Researcher: The target is D-ribose pyranase from the PVC group.

Target sequence: MKEIGMINGQIDSALNRQGHMDLMMVVDAGFPCPDHVELIDIAVAEGTPKILDVLAELNKYHSVEKIVMAQETSDHNPTYFQNATQAFGEGVEVEVIPHTEFKVRSHKVKTIIRTGDFTAWGNVMLVSGAGDRWQIEKP

Starting minibinder: SGMNMYEVERSFDRYWDILEADPDLNVSDFVDILLALLKVLKANPGMNEDQLFQAFLDVWAEHKRRKQ

Co-folded model of the target and the binder:
């Protein structure tokens, strides 16, 4: 059986469909997911899984160039905000917007991963990047 | 005065449903209309629900006019 890589088949498939600058989200247990957006619901229970655990796993396989988070996260959960914005390492742009705008933009993402996380406003929008593995003959 | 975040979110959910009934618009139009409305609200933070709805109608009509 598969013992290496992204073992969740729905998430693995969603990452394969992410092109450069495509959008996806990892959301808390209460986020209102748009009906027309692919939903990968991995919520099991309160706090299981946590958003940060999912981000850490995504970072093993997925290139992210920008993270979008709510101003409310930065204001009310600053330690979580810092940990989430650092989840993909250095050189990742951070955009902070009001939660109301975050919800409007969520209608344009390709995939939402729903977690059991109860961190208020903990939602994270990811802009798919191109890492350093891409061939460029003349930079 | 003005609207709290929950009142704004409830209004935007209602406006989304209204926009879905317009046969000339798609999801990208809905997002663009509501992002434009957020700019109006940011510029006028004291707006009440009736004023927000009027702003919504104006932004919606303007968007459709530009789309022609």
């Amino acid at each position: 059986m598969k013992e290496i890589g992204m073992i969740n088949g729905q998430i693995d498939s969603a990452l394969n469909r992410q092109g450069h600058m495509d959008l996806m989200m990892v959301v808390d247990a209460g986020f209102p997911c748009p009906d027309h957006v692919e939903l990968i619901d991995i919520a099991v229970a309160e706090g299981t899984p946590k958003i940060l655990d999912v981000l850490a796993e995504l970072n093993k396989y997925h290139s992210v160039e920008k993270i979008v988070m709510a101003q409310e996260t930065s204001d009310h959960n600053p330690t979580y905000f810092q940990n989430a914005t650092q989840a993909f390492g250095e050189g990742v742009e951070v955009e902070v917007i009001p939660h109301t705008e975050f919800k409007v933009r969520s209608h344009k993402v390709k995939t939402i991963i729903r977690t059991g996380d109860f961190t208020a406003w903990g939602n994270v929008m990811l802009v798919s990047g191109a890492g350093d593995r891409w061939q460029i003959e003349k930079p | 005065s003005g609207m709290n975040m929950y009142e704004v979110e409830r209004s935007f959910d209602r406006y989304w449903d209204i926009l879905e009934a317009d046969p000339d618009l798609n999801v990208s139009d809905f997002v663009d209309i509501l992002l434009a409305l957020l700019k109006v609200l940011k510029a006028n933070p004291g707006m009440n629900e009736d004023q927000l709805f009027q702003a919504f109608l104006d932004v919606w009509a303007e968007h459709k006019r530009r789309k022609q």

Modeller: All structures here, and every verdict on whether binding improves, weakens or holds, come from computation rather than measurement.

Researcher: The first step is L34K. In the binder's second helix, L34 rests against the target's V104. What does lysine do?

Modeller: It is expected to reduce affinity sharply, and no reliable bound arrangement emerges. Burying a charge beside a nonpolar valine is probably costly. The starting design remains the template, the one the next substitution is made on.

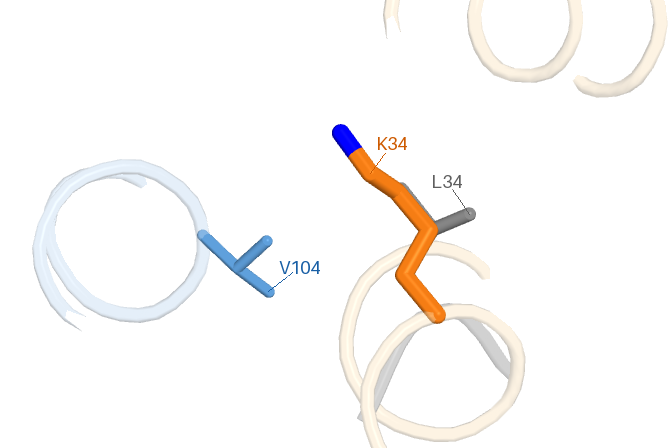
L34K beside target V104, with the old side chain gray, the new one orange and target residues blue. Throughout, dashed lines are the polar contacts of just the one model drawn; the discussion ignores those that don't recur across predictions.

Researcher: E9, in the binder's first helix, lies against target K103 and forms a salt bridge with it. What about E9S?

Modeller: Predicted affinity is about the same, so the template stays. Serine hydrogen-bonds to K103, while binder F12 and L38 lose contact with target V104 and T100, respectively. The hydrogen bond may partly compensate for the missing charge pair.

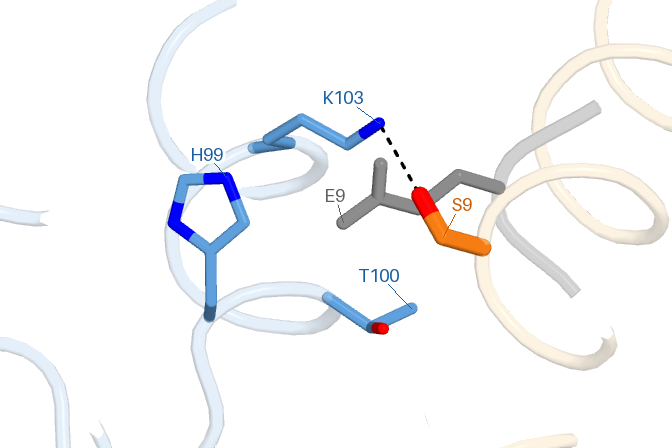
E9S with target H99, T100 and K103.

Researcher: L38F changes a second-helix leucine that touches target T100 and E101. How does it fare?

Modeller: It is computed to be roughly neutral and is not kept. Phenylalanine reaches the same partners, suggesting room for a ring. Elsewhere, binder D13 gains a salt bridge to target K103, and binder F12 leaves target V104.

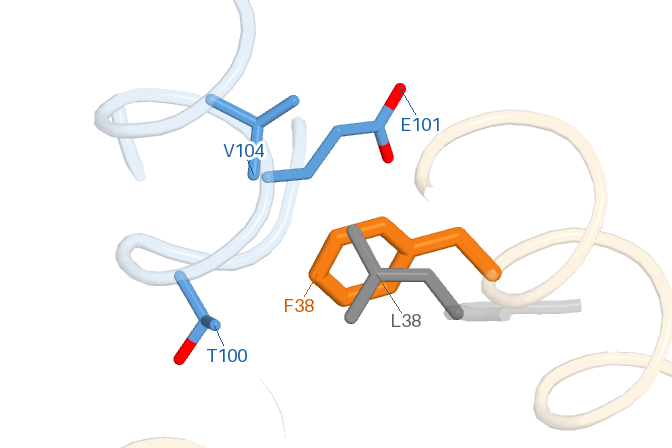
L38F with target T100, E101 and V104.

Researcher: And E9Q+L35Y? The glutamate pairs with target K103, and the leucine, in the second helix, covers target E101 and V104.

Modeller: This variant is less likely to bind, by the model, and is dropped. Its placement is uncertain. Lost charge or the bulk of tyrosine could matter, but their effects cannot be separated.

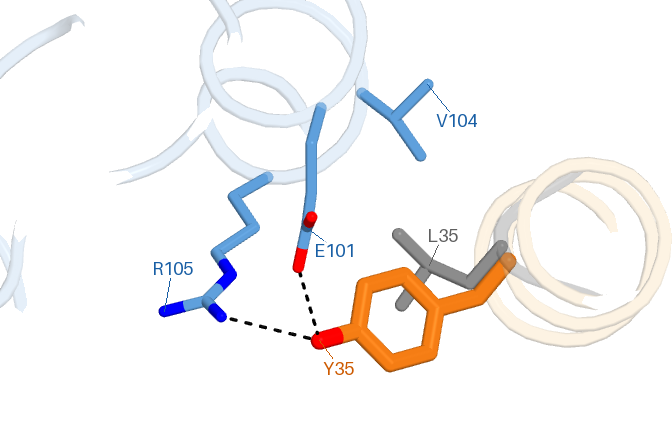
L35Y with target E101, V104 and R105.

Researcher: V27I+S28D sits early in the second helix, where the valine contacts target H36 and the serine only grazes target K108. What happens?

Modeller: The pair is expected to enhance affinity and becomes the template. I27 stays against H36, and D28 forms a salt bridge with K108. Binder D32 gives up its own bridge to that lysine, and binder V31 loses target V104. A better-placed negative charge or a fuller nonpolar contact may be responsible, though neither is isolated.

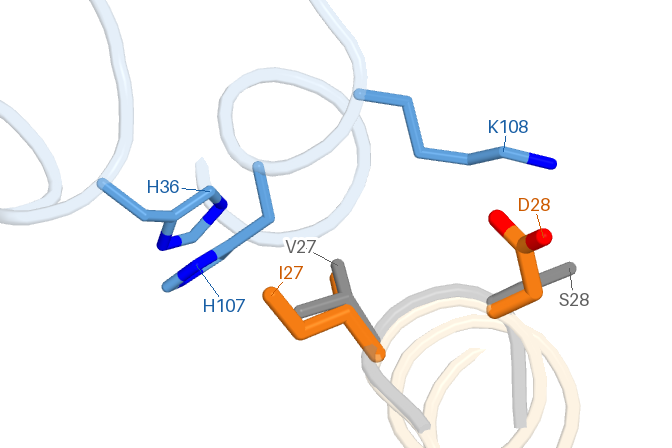
V27I+S28D with target H36, H107 and K108.

Researcher: I27A+L34V alters the residues touching target H36 and V104, respectively. What is the prediction?

Modeller: It is computed to be strongly unfavorable, with no dependable docking, and is set aside. Both side chains shrink, so they may no longer fill the space between the proteins.

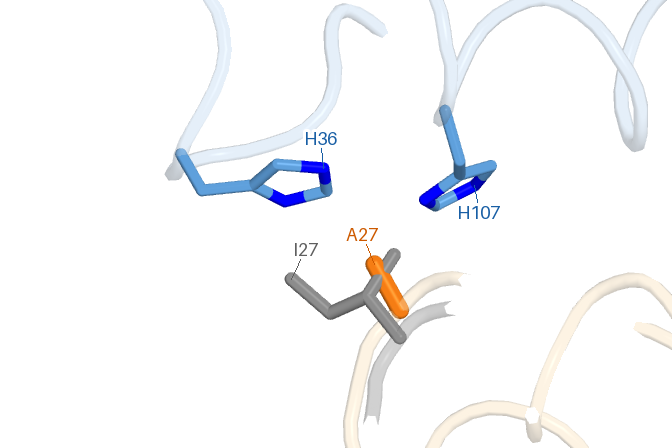
I27A with target H36 and H107.

Researcher: What about L34W alone, at that same contact with target V104?

Modeller: That is expected to hurt badly, so leucine stays. The model cannot settle on a complex. Tryptophan is largely nonpolar but probably too big for this spot.

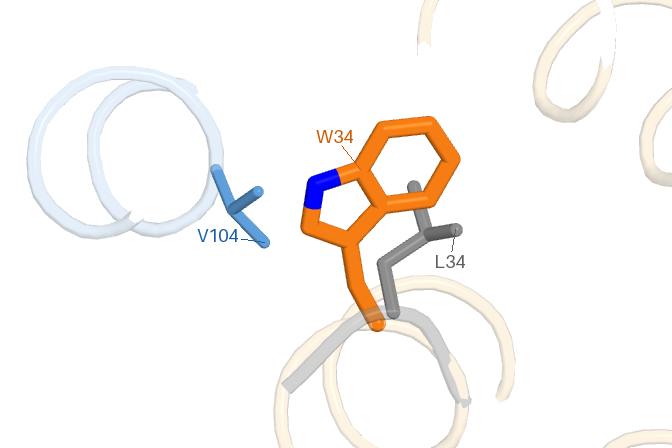
L34W, overlaid on the earlier design's pose, with target V104.

Researcher: L35N replaces the leucine lying across target E101 and V104. How does asparagine do?

Modeller: By the model, the variant is far less likely to bind, and it is discarded. No trustworthy contacts can be read. A short polar amide is presumably a poor cover for valine and the carbon stem of glutamate.

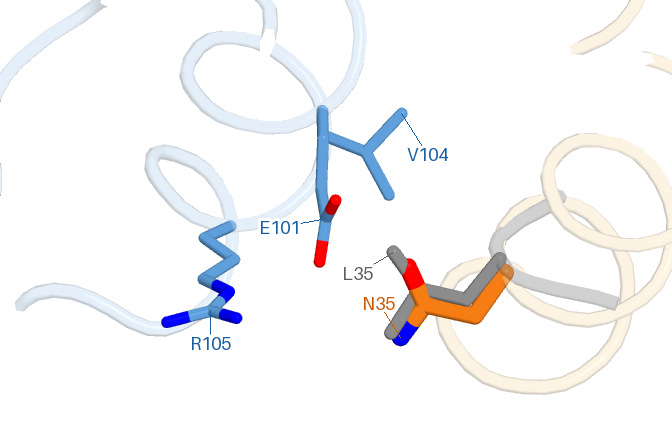
L35N with target E101, V104 and R105.

Researcher: In the first helix, E9R+F12L changes the salt bridge partner of target K103 and the ring against target V104. What follows?

Modeller: Affinity is expected to fall steeply, and the template stands. The binder has no well-defined position. Arginine may repel the lysine, and leucine may fill less space than the ring, but either could dominate.

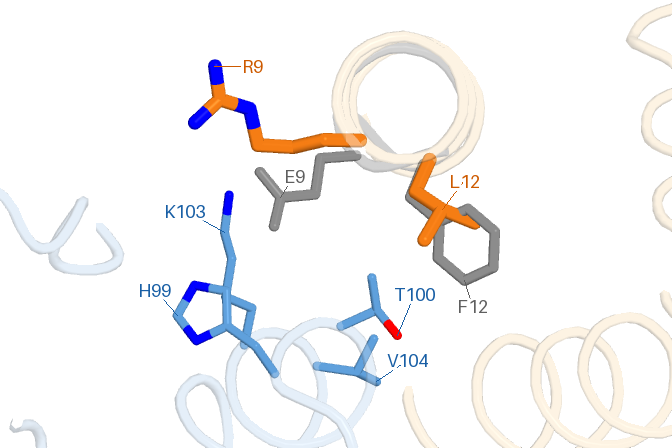
E9R+F12L, overlaid on the earlier design's pose, with target H99, T100, K103 and V104.

Researcher: Binder V8, also in the first helix, just brushes target T100. What does V8F do?

Modeller: It is computed to be unfavorable and is not adopted. The ring finds no lasting contact with the target, and its bulk might disturb the binder's own packing.

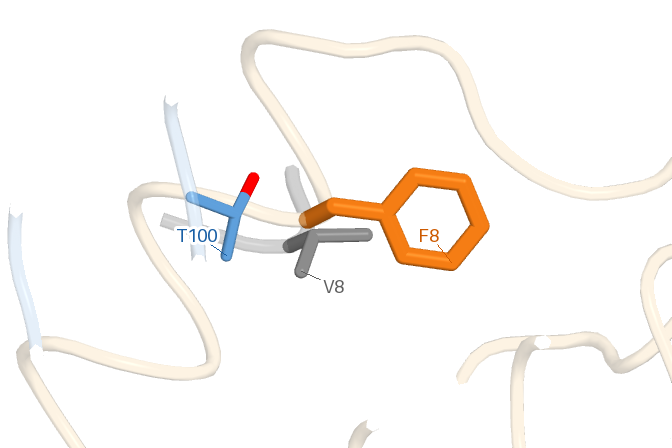
V8F with target T100.

Researcher: E9D shortens the acidic side chain paired with target K103. How does that come out?

Modeller: It is expected to help, and it joins the template. Aspartate keeps the salt bridge and adds a hydrogen bond to target T100. Binder D13 now also pairs with K103, and binder V31 regains target V104 as binder F12 loses it. The shorter acid plausibly lets the helix settle into a better polar network.

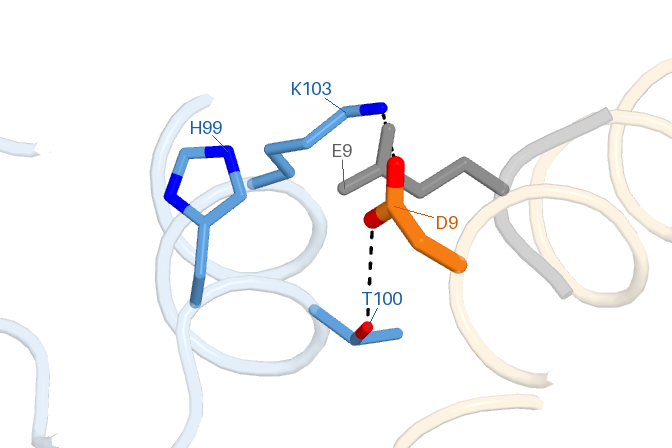
E9D with target H99, T100 and K103.

Researcher: F30R+N48T changes a second-helix residue and a loop residue, neither in consistent contact with the target. What is the result?

Modeller: The model makes this variant more likely to bind, and both substitutions carry forward. Neither new residue engages the target steadily, so the contacts do not explain the gain.

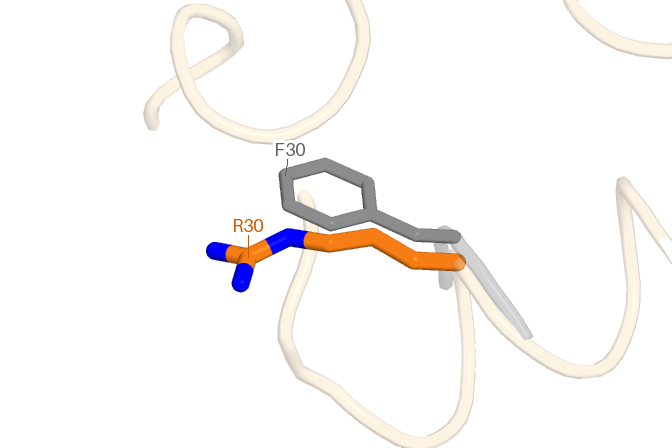
F30R, with no target residue near enough to draw.

Researcher: How about I27F+L35Q, where the isoleucine meets target H36 and the leucine meets target E101 and V104?

Modeller: Together they are expected to reduce affinity greatly, and neither is kept. No convincing complex forms. Glutamine may share asparagine's apparent polarity problem at binder position 35, although the ring at 27 could contribute too.

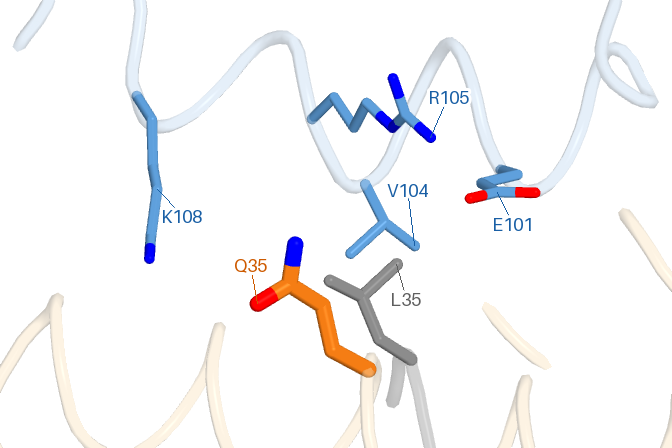
L35Q with target E101, V104, R105 and K108.

Researcher: L34R returns to the leucine on target V104. What does arginine give?

Modeller: A strongly unfavorable computed result, with the binding geometry unresolved, so the template holds. Taken with lysine and tryptophan, it suggests that this position needs both nonpolar character and a size near leucine's.

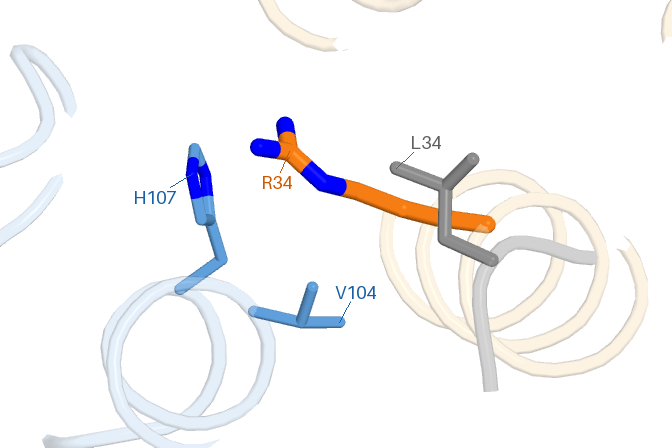
L34R with target V104 and H107.

Researcher: D13K+W16T is in the first helix. The aspartate bridges to target K103, and the tryptophan leans on target H107. What happens?

Modeller: The combination is expected to hurt severely and is rejected. K13 has no stable target partner, and T16 scarcely reaches H107. Reversing the charge and removing a broad aromatic surface are both plausible causes.

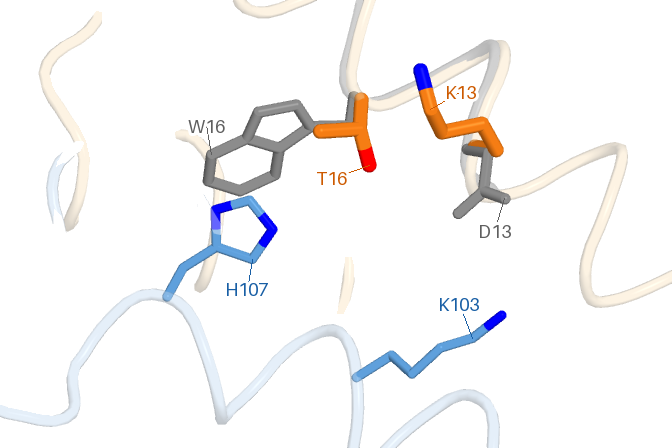
D13K+W16T with target K103 and H107.

Researcher: And F12Q+L38I? In this template, the phenylalanine sits against target T100, and the leucine against target T100 and E101.

Modeller: Binding becomes much less likely, by the model, so both originals stay. Q12 hydrogen-bonds to the T100 backbone and touches target T100 and V104, while I38 retains only E101. Binder D9 trades its hydrogen bond to T100 for simple packing. The new polar contact may not repay the loss of nonpolar cover around that threonine.

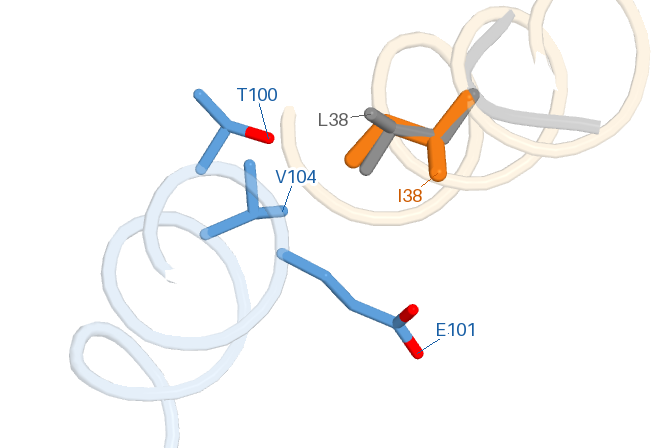
L38I with target T100, E101 and V104.

Researcher: V8S puts serine where valine lightly touches target T100. What is the effect?

Modeller: It is expected to reduce affinity, and valine is retained. Serine still only skims T100, but binder M5 loses its contact with target W121. Since phenylalanine is also unfavorable, valine may help position the first helix through its size and nonpolar character.

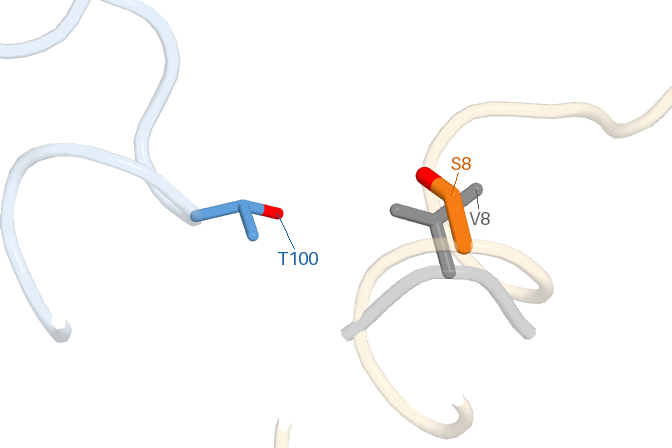
V8S with target T100.

Researcher: W16H+L35N changes the tryptophan on target H107 and the leucine on target E101 and V104. How does it fare?

Modeller: It is computed to be highly unfavorable and is not carried forward. H16 both touches and hydrogen-bonds to H107, but N35 hardly reaches V104, and binder L38 loses target T100. L35N alone is very damaging in an earlier template and could account for this, leaving histidine's effect unclear.

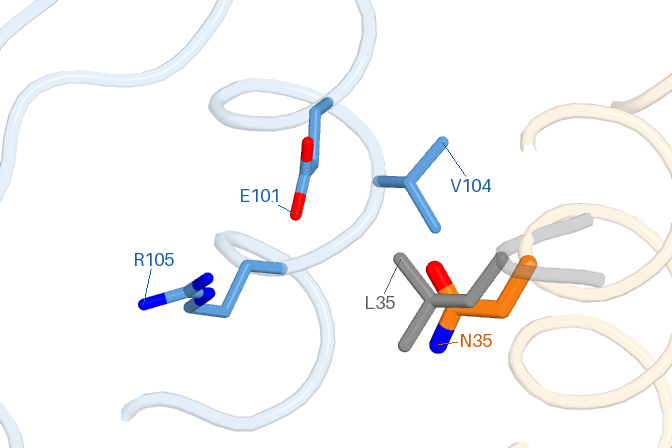
L35N with target E101, V104 and R105.

Researcher: Which design is best overall?

Modeller: The one carrying E9D+V27I+S28D+F30R+N48T. By the model, it is far more likely to bind than the start, and its interface is predicted with confidence.

Final sequence: SGMNMYEVDRSFDRYWDILEADPDLNIDDRVDILLALLKVLKANPGMTEDQLFQAFLDVWAEHKRRKQ

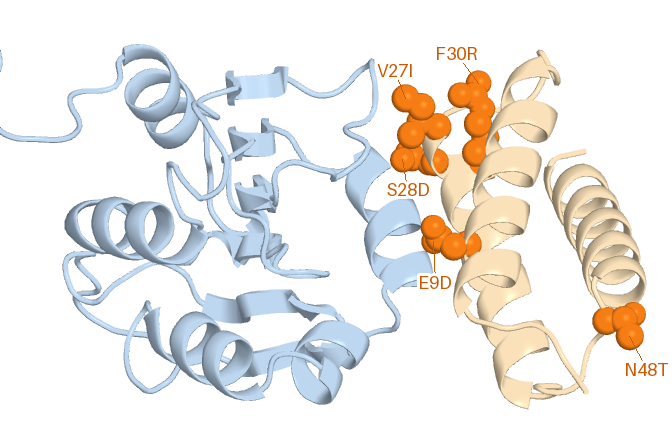
The whole final complex, with the target pale blue, the binder pale orange and side chains that differ from the start as orange spheres.

Researcher: What does this target want from a binder?

Modeller: The predictions favor a nonpolar center over target T100, E101 and V104, supplied by binder F12, V31, L34, L35 and L38. Leucine is the preferred choice among those tried at 34 and 35, while 38 also tolerates phenylalanine. Around this center, binder M5 meets target E72 and W121, the ring of binder W16 meets target H107, and binder I27 meets target H36.

They also favor acids facing the target's lysines: binder D9 and D13 at K103, and binder D28 at K108. At position 9, aspartate does better than glutamate or serine and also hydrogen-bonds to target T100. Binder V8 is worth keeping despite its faint contact, and binder R30 and T48 are favored as a pair for reasons the contacts leave open.

The predictions argue against positive charge or a bulky ring at binder position 34, polar amides at 35, and phenylalanine or serine at 8. Positive residues facing target K103 and smaller side chains at binder positions 12, 16 and 27 also look risky, though that evidence comes only from combined substitutions.